# Nanobody swaps against a DUF2188 domain

The surface that the binder covers in this DUF2188 domain-containing protein from Saccharopolyspora takes in a stretch of helix, parts of several strands and the neighboring loops. Hydrophobic side chains lie there among acidic residues and arginines.

Target sequence: MSVLHVVPAERIGDGWKVVGADAAERRVPCQADAVEDACLELRYEGGEVVIHDLRGRVRDKRTVRPG

The binder is a nanobody of 121 residues, with three variable loops (CDR1, CDR2 and CDR3) on a supporting framework.

Starting sequence: QVQLVESGGGLVQAGGSLRLSCAASGRISSNGAFGWFRQAPGKEREFVAVVKVSGGDTDYAHSVKGRFTISRDNAKNTVYLQMNSLKPEDTAVYYCAVEREISSGIWDIYWGQGTQVTVSS

Folding the sequences together gives this model.
Amino acid sequence: MSVLHVVPAERIGDGWKVVGADAAERRVPCQADAVEDACLELRYEGGEVVIHDLRGRVRDKRTVRPG
Amino acid sequence: QVQLVESGGGLVQAGGSLRLSCAASGRISSNGAFGWFRQAPGKEREFVAVVKVSGGDTDYAHSVKGRFTISRDNAKNTVYLQMNSLKPEDTAVYYCAVEREISSGIWDIYWGQGTQVTVSS
């Protein structure tokens, strides 16, 4: 099962990023777009999207069913 | 749509104190949080302190606990960082941040421009 993380970008002002075991990091301005990108990446294989808050703690998890 | 303006930074000798302020303009959700972060040259951003808008719960990085105090003014959307017993290792640009829920389950983080704190030995 693949796990992707949506975290605040490390540089201030760079928004959010999607981080995974084999995925290249991508930076987007808003969390909604990062979550959507992560869910779409997992659409066929399924997995879990873990969403982090300002401090880097887990706020939410979403399960993406295999398509 | 949230602007943050930090102030209060400067040059201080070790053992001294500074008080940082951060004024937020725009809507702040009651389930949000204010935070202070810092970044020294060549290092990653470091968490310093956080306070929840509702309930006032606070948390601190271990390196500043007992020396720094985060507080806020409920009436003005302003957060403060009282920094006591300053050490040269506290030298950094300090950034205010706010975390706001912008729609159900969707959050954003807004950052200030930063204010320089320099602690000389």

Every structure and binding effect described here is a computational prediction, not a measurement. Positions are numbered sequentially along each chain, not by an antibody convention.

Each design is made from, and compared with, the best so far, called the working design. Swaps always refer to the binder. The starting nanobody has no reliably modelled position on the target, so we begin without trustworthy contacts.

## D59Y+I109Y

Checked in silico, D59Y+I109Y looks like a downgrade in predicted binding. Tyrosines replace an acid in CDR2 and a branched hydrophobic residue in CDR3. The binder is not reliably placed before or after, so contacts cannot explain the decline. Both swaps are dropped.

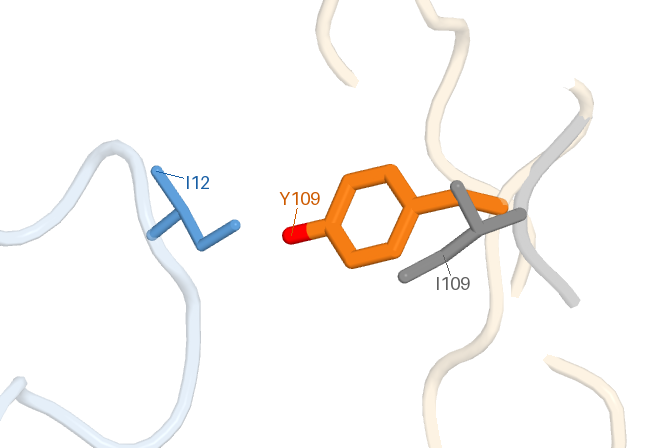
I109Y near target I12, with the old binder laid onto the new pose; in close-ups the old side chain is gray, the new one orange and target residues blue. Dashes in these pictures mark polar contacts in a single prediction; the text goes by what most predictions agree on, which may be fewer bonds.

## G35V+I109M

With G35V+I109M, predicted affinity falls below that of the working design. Valine adds bulk in CDR1, while methionine makes CDR3 position 109 longer and more flexible. The placement remains uncertain, and neither swap is kept.

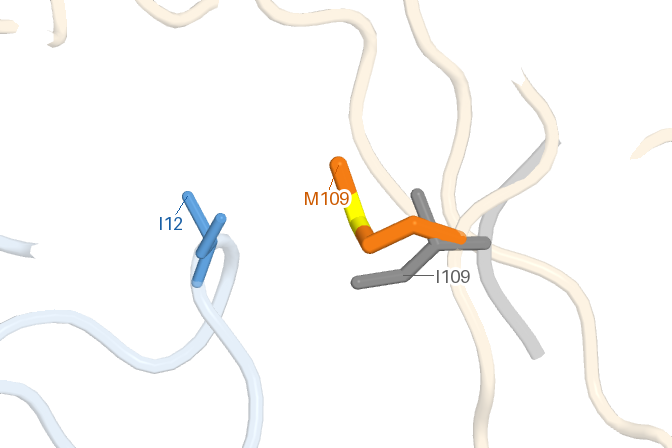
I109M near target I12, with the old binder laid onto the new pose.

## D59E

If the binder acquires D59E, the complex is expected to be about as stable as before. The CDR2 acid keeps its charge and grows by one methylene, but no dependable pose emerges. D59 stays.

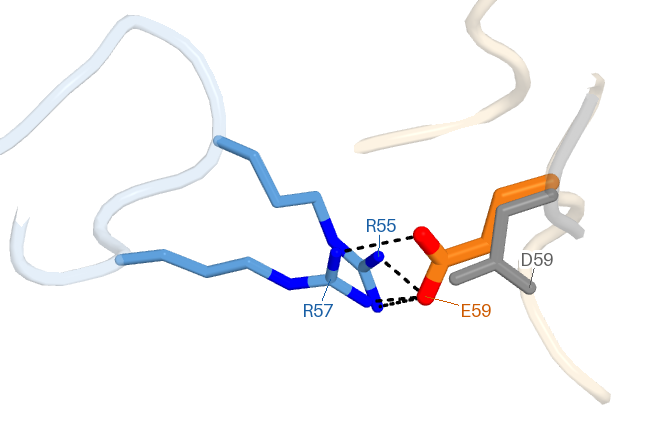
D59E with target R55 and R57.

## I106L+D108W

On computation, I106L+D108W looks like a step down for binding. In CDR3, one hydrophobic side chain changes its branching and a small acid becomes a large aromatic. With no credible pose to inspect, we cannot blame either, and both are set aside.

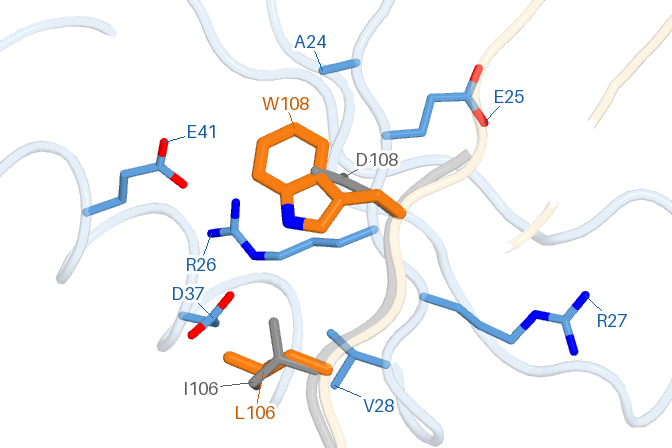
D108W and I106L with target residues including R26, V28 and D37, the old binder laid onto the new pose.

## E99L+W107V

Predicted affinity diminishes with E99L+W107V. CDR3 gives up a negative charge and a broad ring system for aliphatic side chains. The binder still finds no convincing position, and the working design is unchanged.

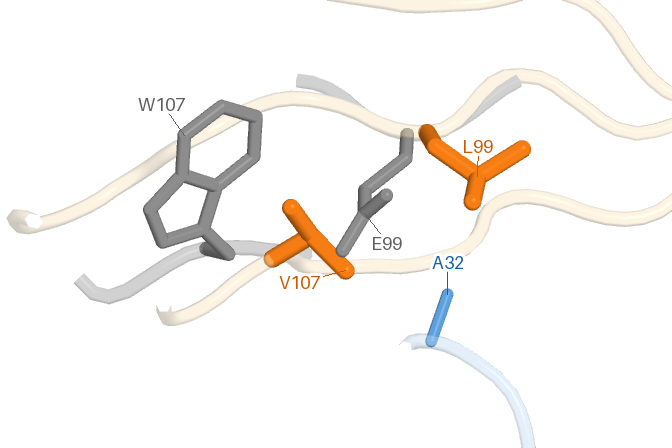
E99L and W107V with target A32, the old binder laid onto the new pose.

## D59W+A97W

Given D59W+A97W, the complex is predicted to be less stable. Tryptophans replace small residues in CDR2 and at the base of CDR3. They offer plenty of surface for packing, but no reliable interface forms, and the pair is discarded.

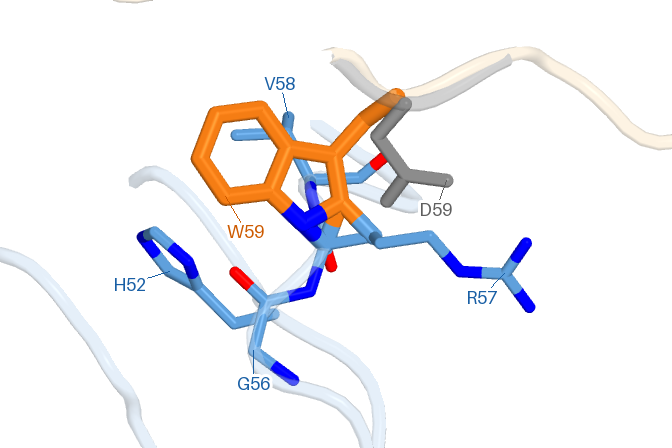
D59W with target H52, G56, R57 and V58, the old binder laid onto the new pose.

## G105D+D108T

The computed verdict on G105D+D108T is weaker binding. Together, the swaps move a negative charge along CDR3 and remove a flexible glycine. The pose is again too uncertain to supply a reason, and neither carries forward.

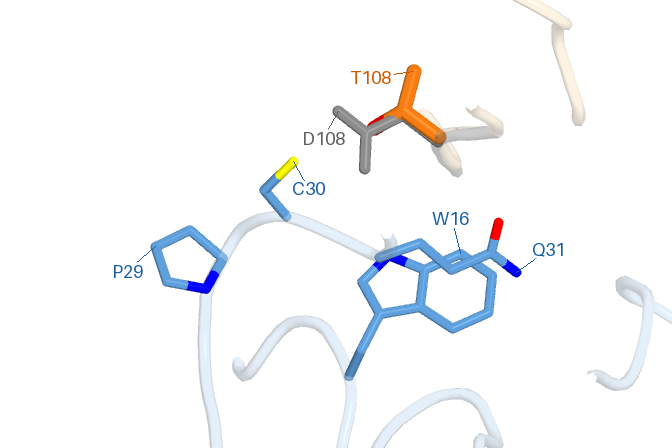
D108T with target W16, P29, C30 and Q31.

## E99A+D108L

For E99A+D108L, predicted affinity is lower than the working design's. CDR3 trades two acids for nonpolar residues without settling anywhere on the target. The starting sequence remains the working design.

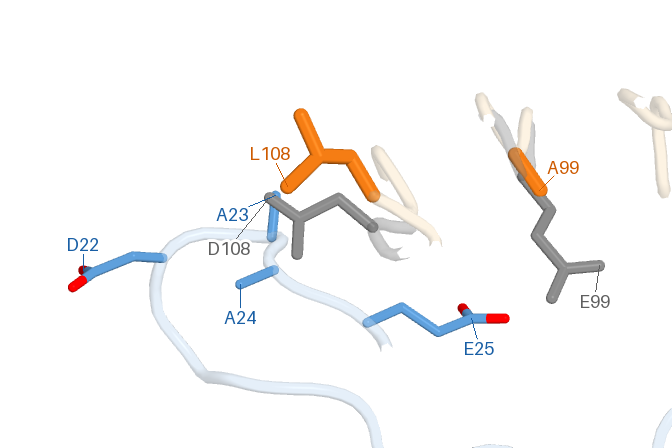
D108L and E99A with target D22, A23, A24 and E25, the old binder laid onto the new pose.

## I106Y+W107F

Should the binder take on I106Y+W107F, the complex is predicted to be more stable. For the first time, it has a well-defined pose. In CDR3, Y106 rests against A32 and V35 of the target helix. F107 lies against target R59, and its backbone hydrogen-bonds to target Q31.

A tyrosine ring can cover small nonpolar side chains, and phenylalanine may fit where tryptophan is too broad. These are inferences, and the swaps share the credit. Both enter the working design.

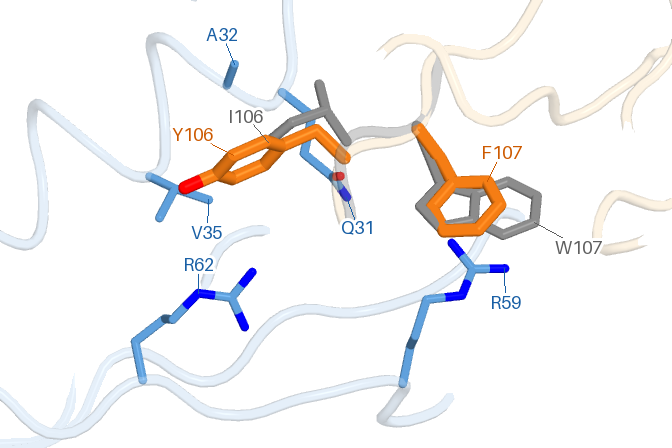
I106Y and W107F with target Q31, A32, V35, R59 and R62.

## K52Y+D108E

In the models, K52Y+D108E looks like a binding upgrade. K52 in CDR2 has no consistent partner, whereas Y52 hydrogen-bonds to target D53 and leans on target R57. E108 in CDR3 repeats what D108 does, hydrogen-bonding to target W16 and the Q31 backbone while touching C30.

Elsewhere, binder V50 meets target R55, and binder E99 comes close to target D53, a potentially repulsive pairing. The new contacts point toward Y52, which also removes a positive charge near arginines, but neither swap is tested alone. Both are kept.

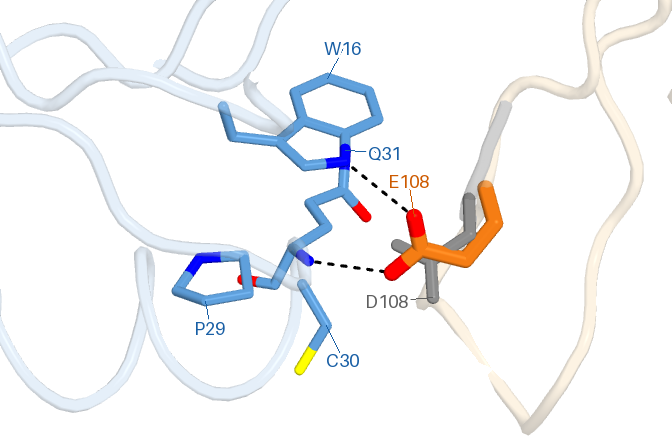
D108E with target W16, P29, C30 and Q31.

## Y52F+A97V

With Y52F+A97V, predicted affinity drops steeply. The pose becomes unreliable. Phenylalanine lacks the hydroxyl that Y52 can offer target D53, and valine enlarges A97, which only grazes target L54. Either a lost hydrogen bond or crowding could be responsible, so the hydroxyl's value remains unproven. Both swaps are rejected.

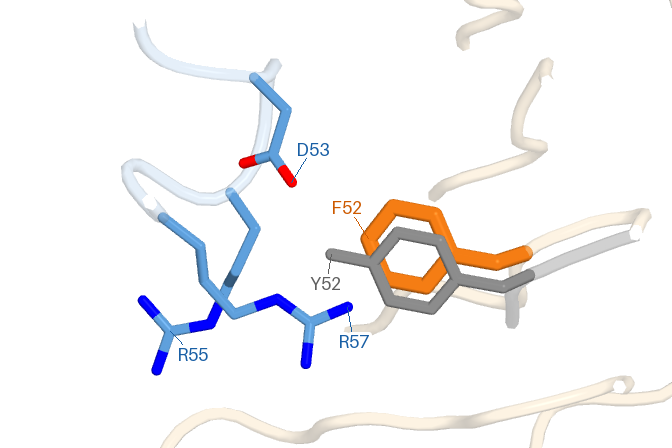
Y52F with target D53, R55 and R57.

## A97E+F107L

Assuming the binder gains A97E+F107L, the complex is expected to be far less stable. Again the defined pose is lost. Glutamate puts a larger, charged group where A97 brushes the hydrophobic target L54. Leucine could in principle keep F107's backbone bond to target Q31, but has no flat ring to lay against target R59. The two effects cannot be separated, and A97 and F107 stay.

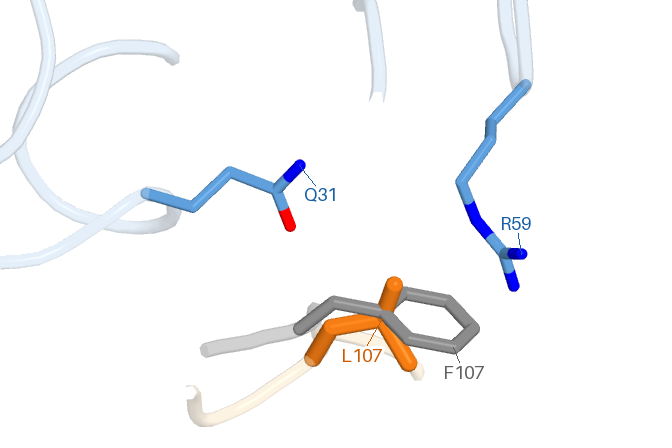
F107L with target Q31 and R59.

## G35L

Checked by computation, G35L looks like a major downgrade for binding. G35 in CDR1 hardly reaches target L54, while L35 presses against it, as does framework W111. However, binder Y52 loses its hold on target D53 and R57, and binder E108 leaves target C30.

This single swap shows why an added hydrophobic contact must be judged with the whole interface. The larger side chain probably shifts the binder out of its fit. Glycine stays.

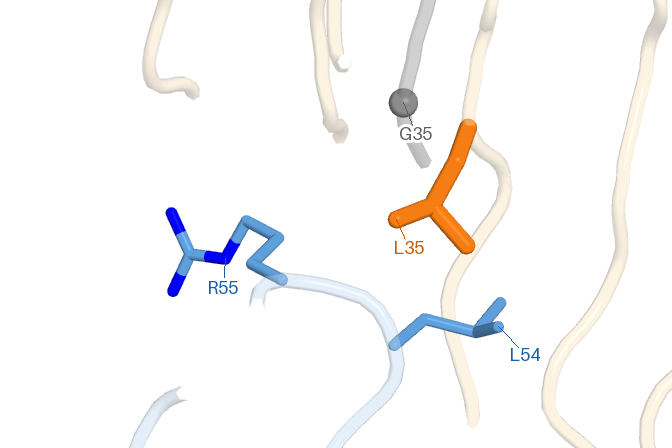
G35L with target L54 and R55.

## G32Y+E101D

For G32Y+E101D, predicted affinity rises above the working design's. Neither original residue has a lasting target contact, but both replacements engage target R59. Y32 in CDR1 lies against it, and D101 in CDR3 forms a salt bridge with it. Arginine suits this pairing because its flat, positive tip can accommodate both a ring and a carboxylate.

Binder F107 also gains packing with target W16, Q31 and I51, although binder E108 slips off target C30. The swaps carry forward together, their separate shares unknown.

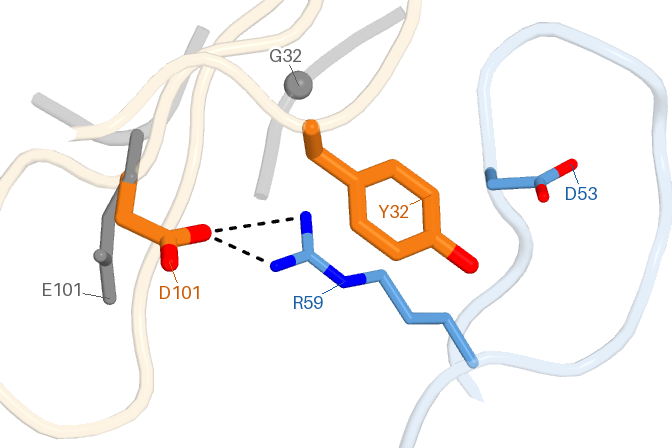
G32Y and E101D with target D53 and R59.

## G35F+Y106F

If the binder adopts G35F+Y106F, the complex is predicted to be much less stable. Unlike glycine, F35 packs against target L54 and R55, and binder W111 again reaches L54. Yet binder V50 loses target L54, and hydrogen bonds disappear between binder Y52 and target R57 and between binder E99 and the L54 backbone. On the target helix, F106 keeps Y106's contact with A32 but not V35.

The resemblance to G35L suggests crowding at position 35, though the missing hydroxyl at 106 may contribute. Neither swap is retained.

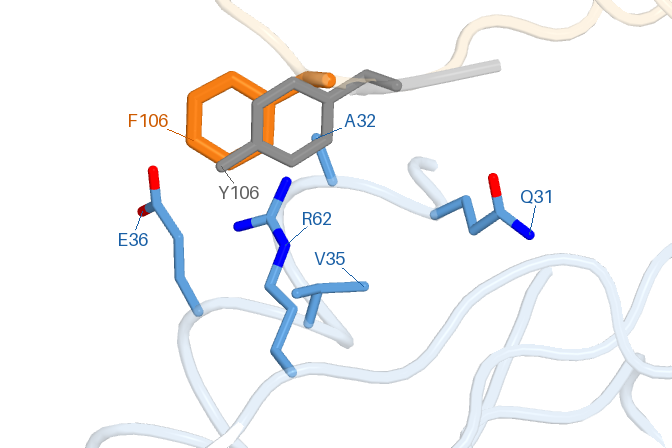
Y106F with target Q31, A32, V35, E36 and R62.

## G105L

Modelled on its own, G105L looks like an upgrade in binding. Glycine and leucine make the same backbone hydrogen bond from CDR3 to target R62, and the new side chain adds no steady contact. Nearby, binder Y106 gains packing with target E36 and binder E108 returns to target C30, while binder F107 parts from target D53.

Leucine may favor a better-fitting loop shape, but the contacts do not settle the cause. L105 joins the working design.

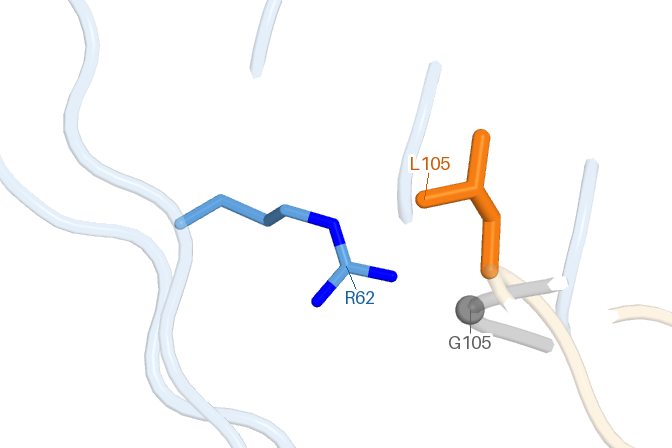
G105L with target R62.

## The resulting nanobody

The best design overall carries G32Y+K52Y+E101D+G105L+I106Y+W107F+D108E. It is predicted to bind far better than the start, with a confidently modelled interface.

Final sequence: QVQLVESGGGLVQAGGSLRLSCAASGRISSNYAFGWFRQAPGKEREFVAVVYVSGGDTDYAHSVKGRFTISRDNAKNTVYLQMNSLKPEDTAVYYCAVERDISSLYFEIYWGQGTQVTVSS

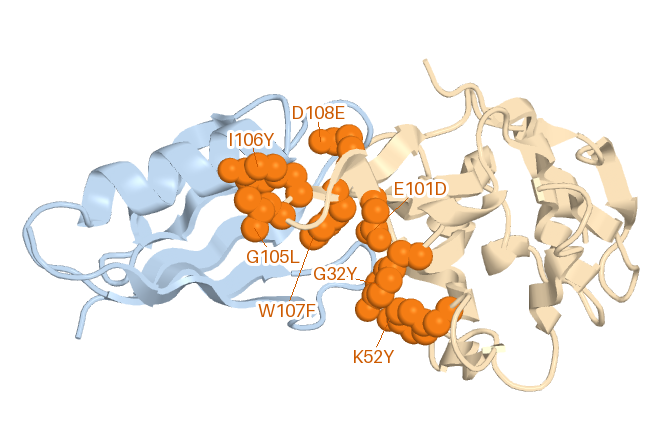
The whole final complex, with the target pale blue, the binder pale orange and side chains that differ from the start as orange spheres.

## What this target wants from a binder

The predictions favor an interface centered on CDR3. Tyrosine at binder position 106 covers target A32, V35 and E36, and hydrogen-bonds to E36. Phenylalanine at 107 fits among target W16, Q31, I51 and R59. An acid at 108 supplies hydrogen bonds to target W16 and the Q31 backbone, while hydrophobic I109 meets target P8, W16 and L54. Leucine is favored over glycine at 105, where the backbone holds target R62.

Around the target's arginines, the models favor rings and acids. Target R59 takes binder Y32 alongside salt bridges from E99 and D101. Target R55 pairs with binder D59 and rests against F47 and V50. Nearby, binder Y52 hydrogen-bonds to target D53.

The framework also contributes, although no swap tests it. Binder F37 contacts target L54, binder K43, E44 and R45 run along the target loop from A9 to I12, and binder Y95 and W111 help cover I12.

The clearest thing to avoid is bulk at binder position 35, where extra packing on target L54 comes with lost contacts elsewhere and much weaker predicted binding. Enlarging A97, removing the hydroxyl of Y52 or Y106, and replacing the F107 ring also look unfavorable, though that evidence comes only from paired swaps. The predictions favor keeping glycine at 35 and alanine at 97, leaving room for target L54.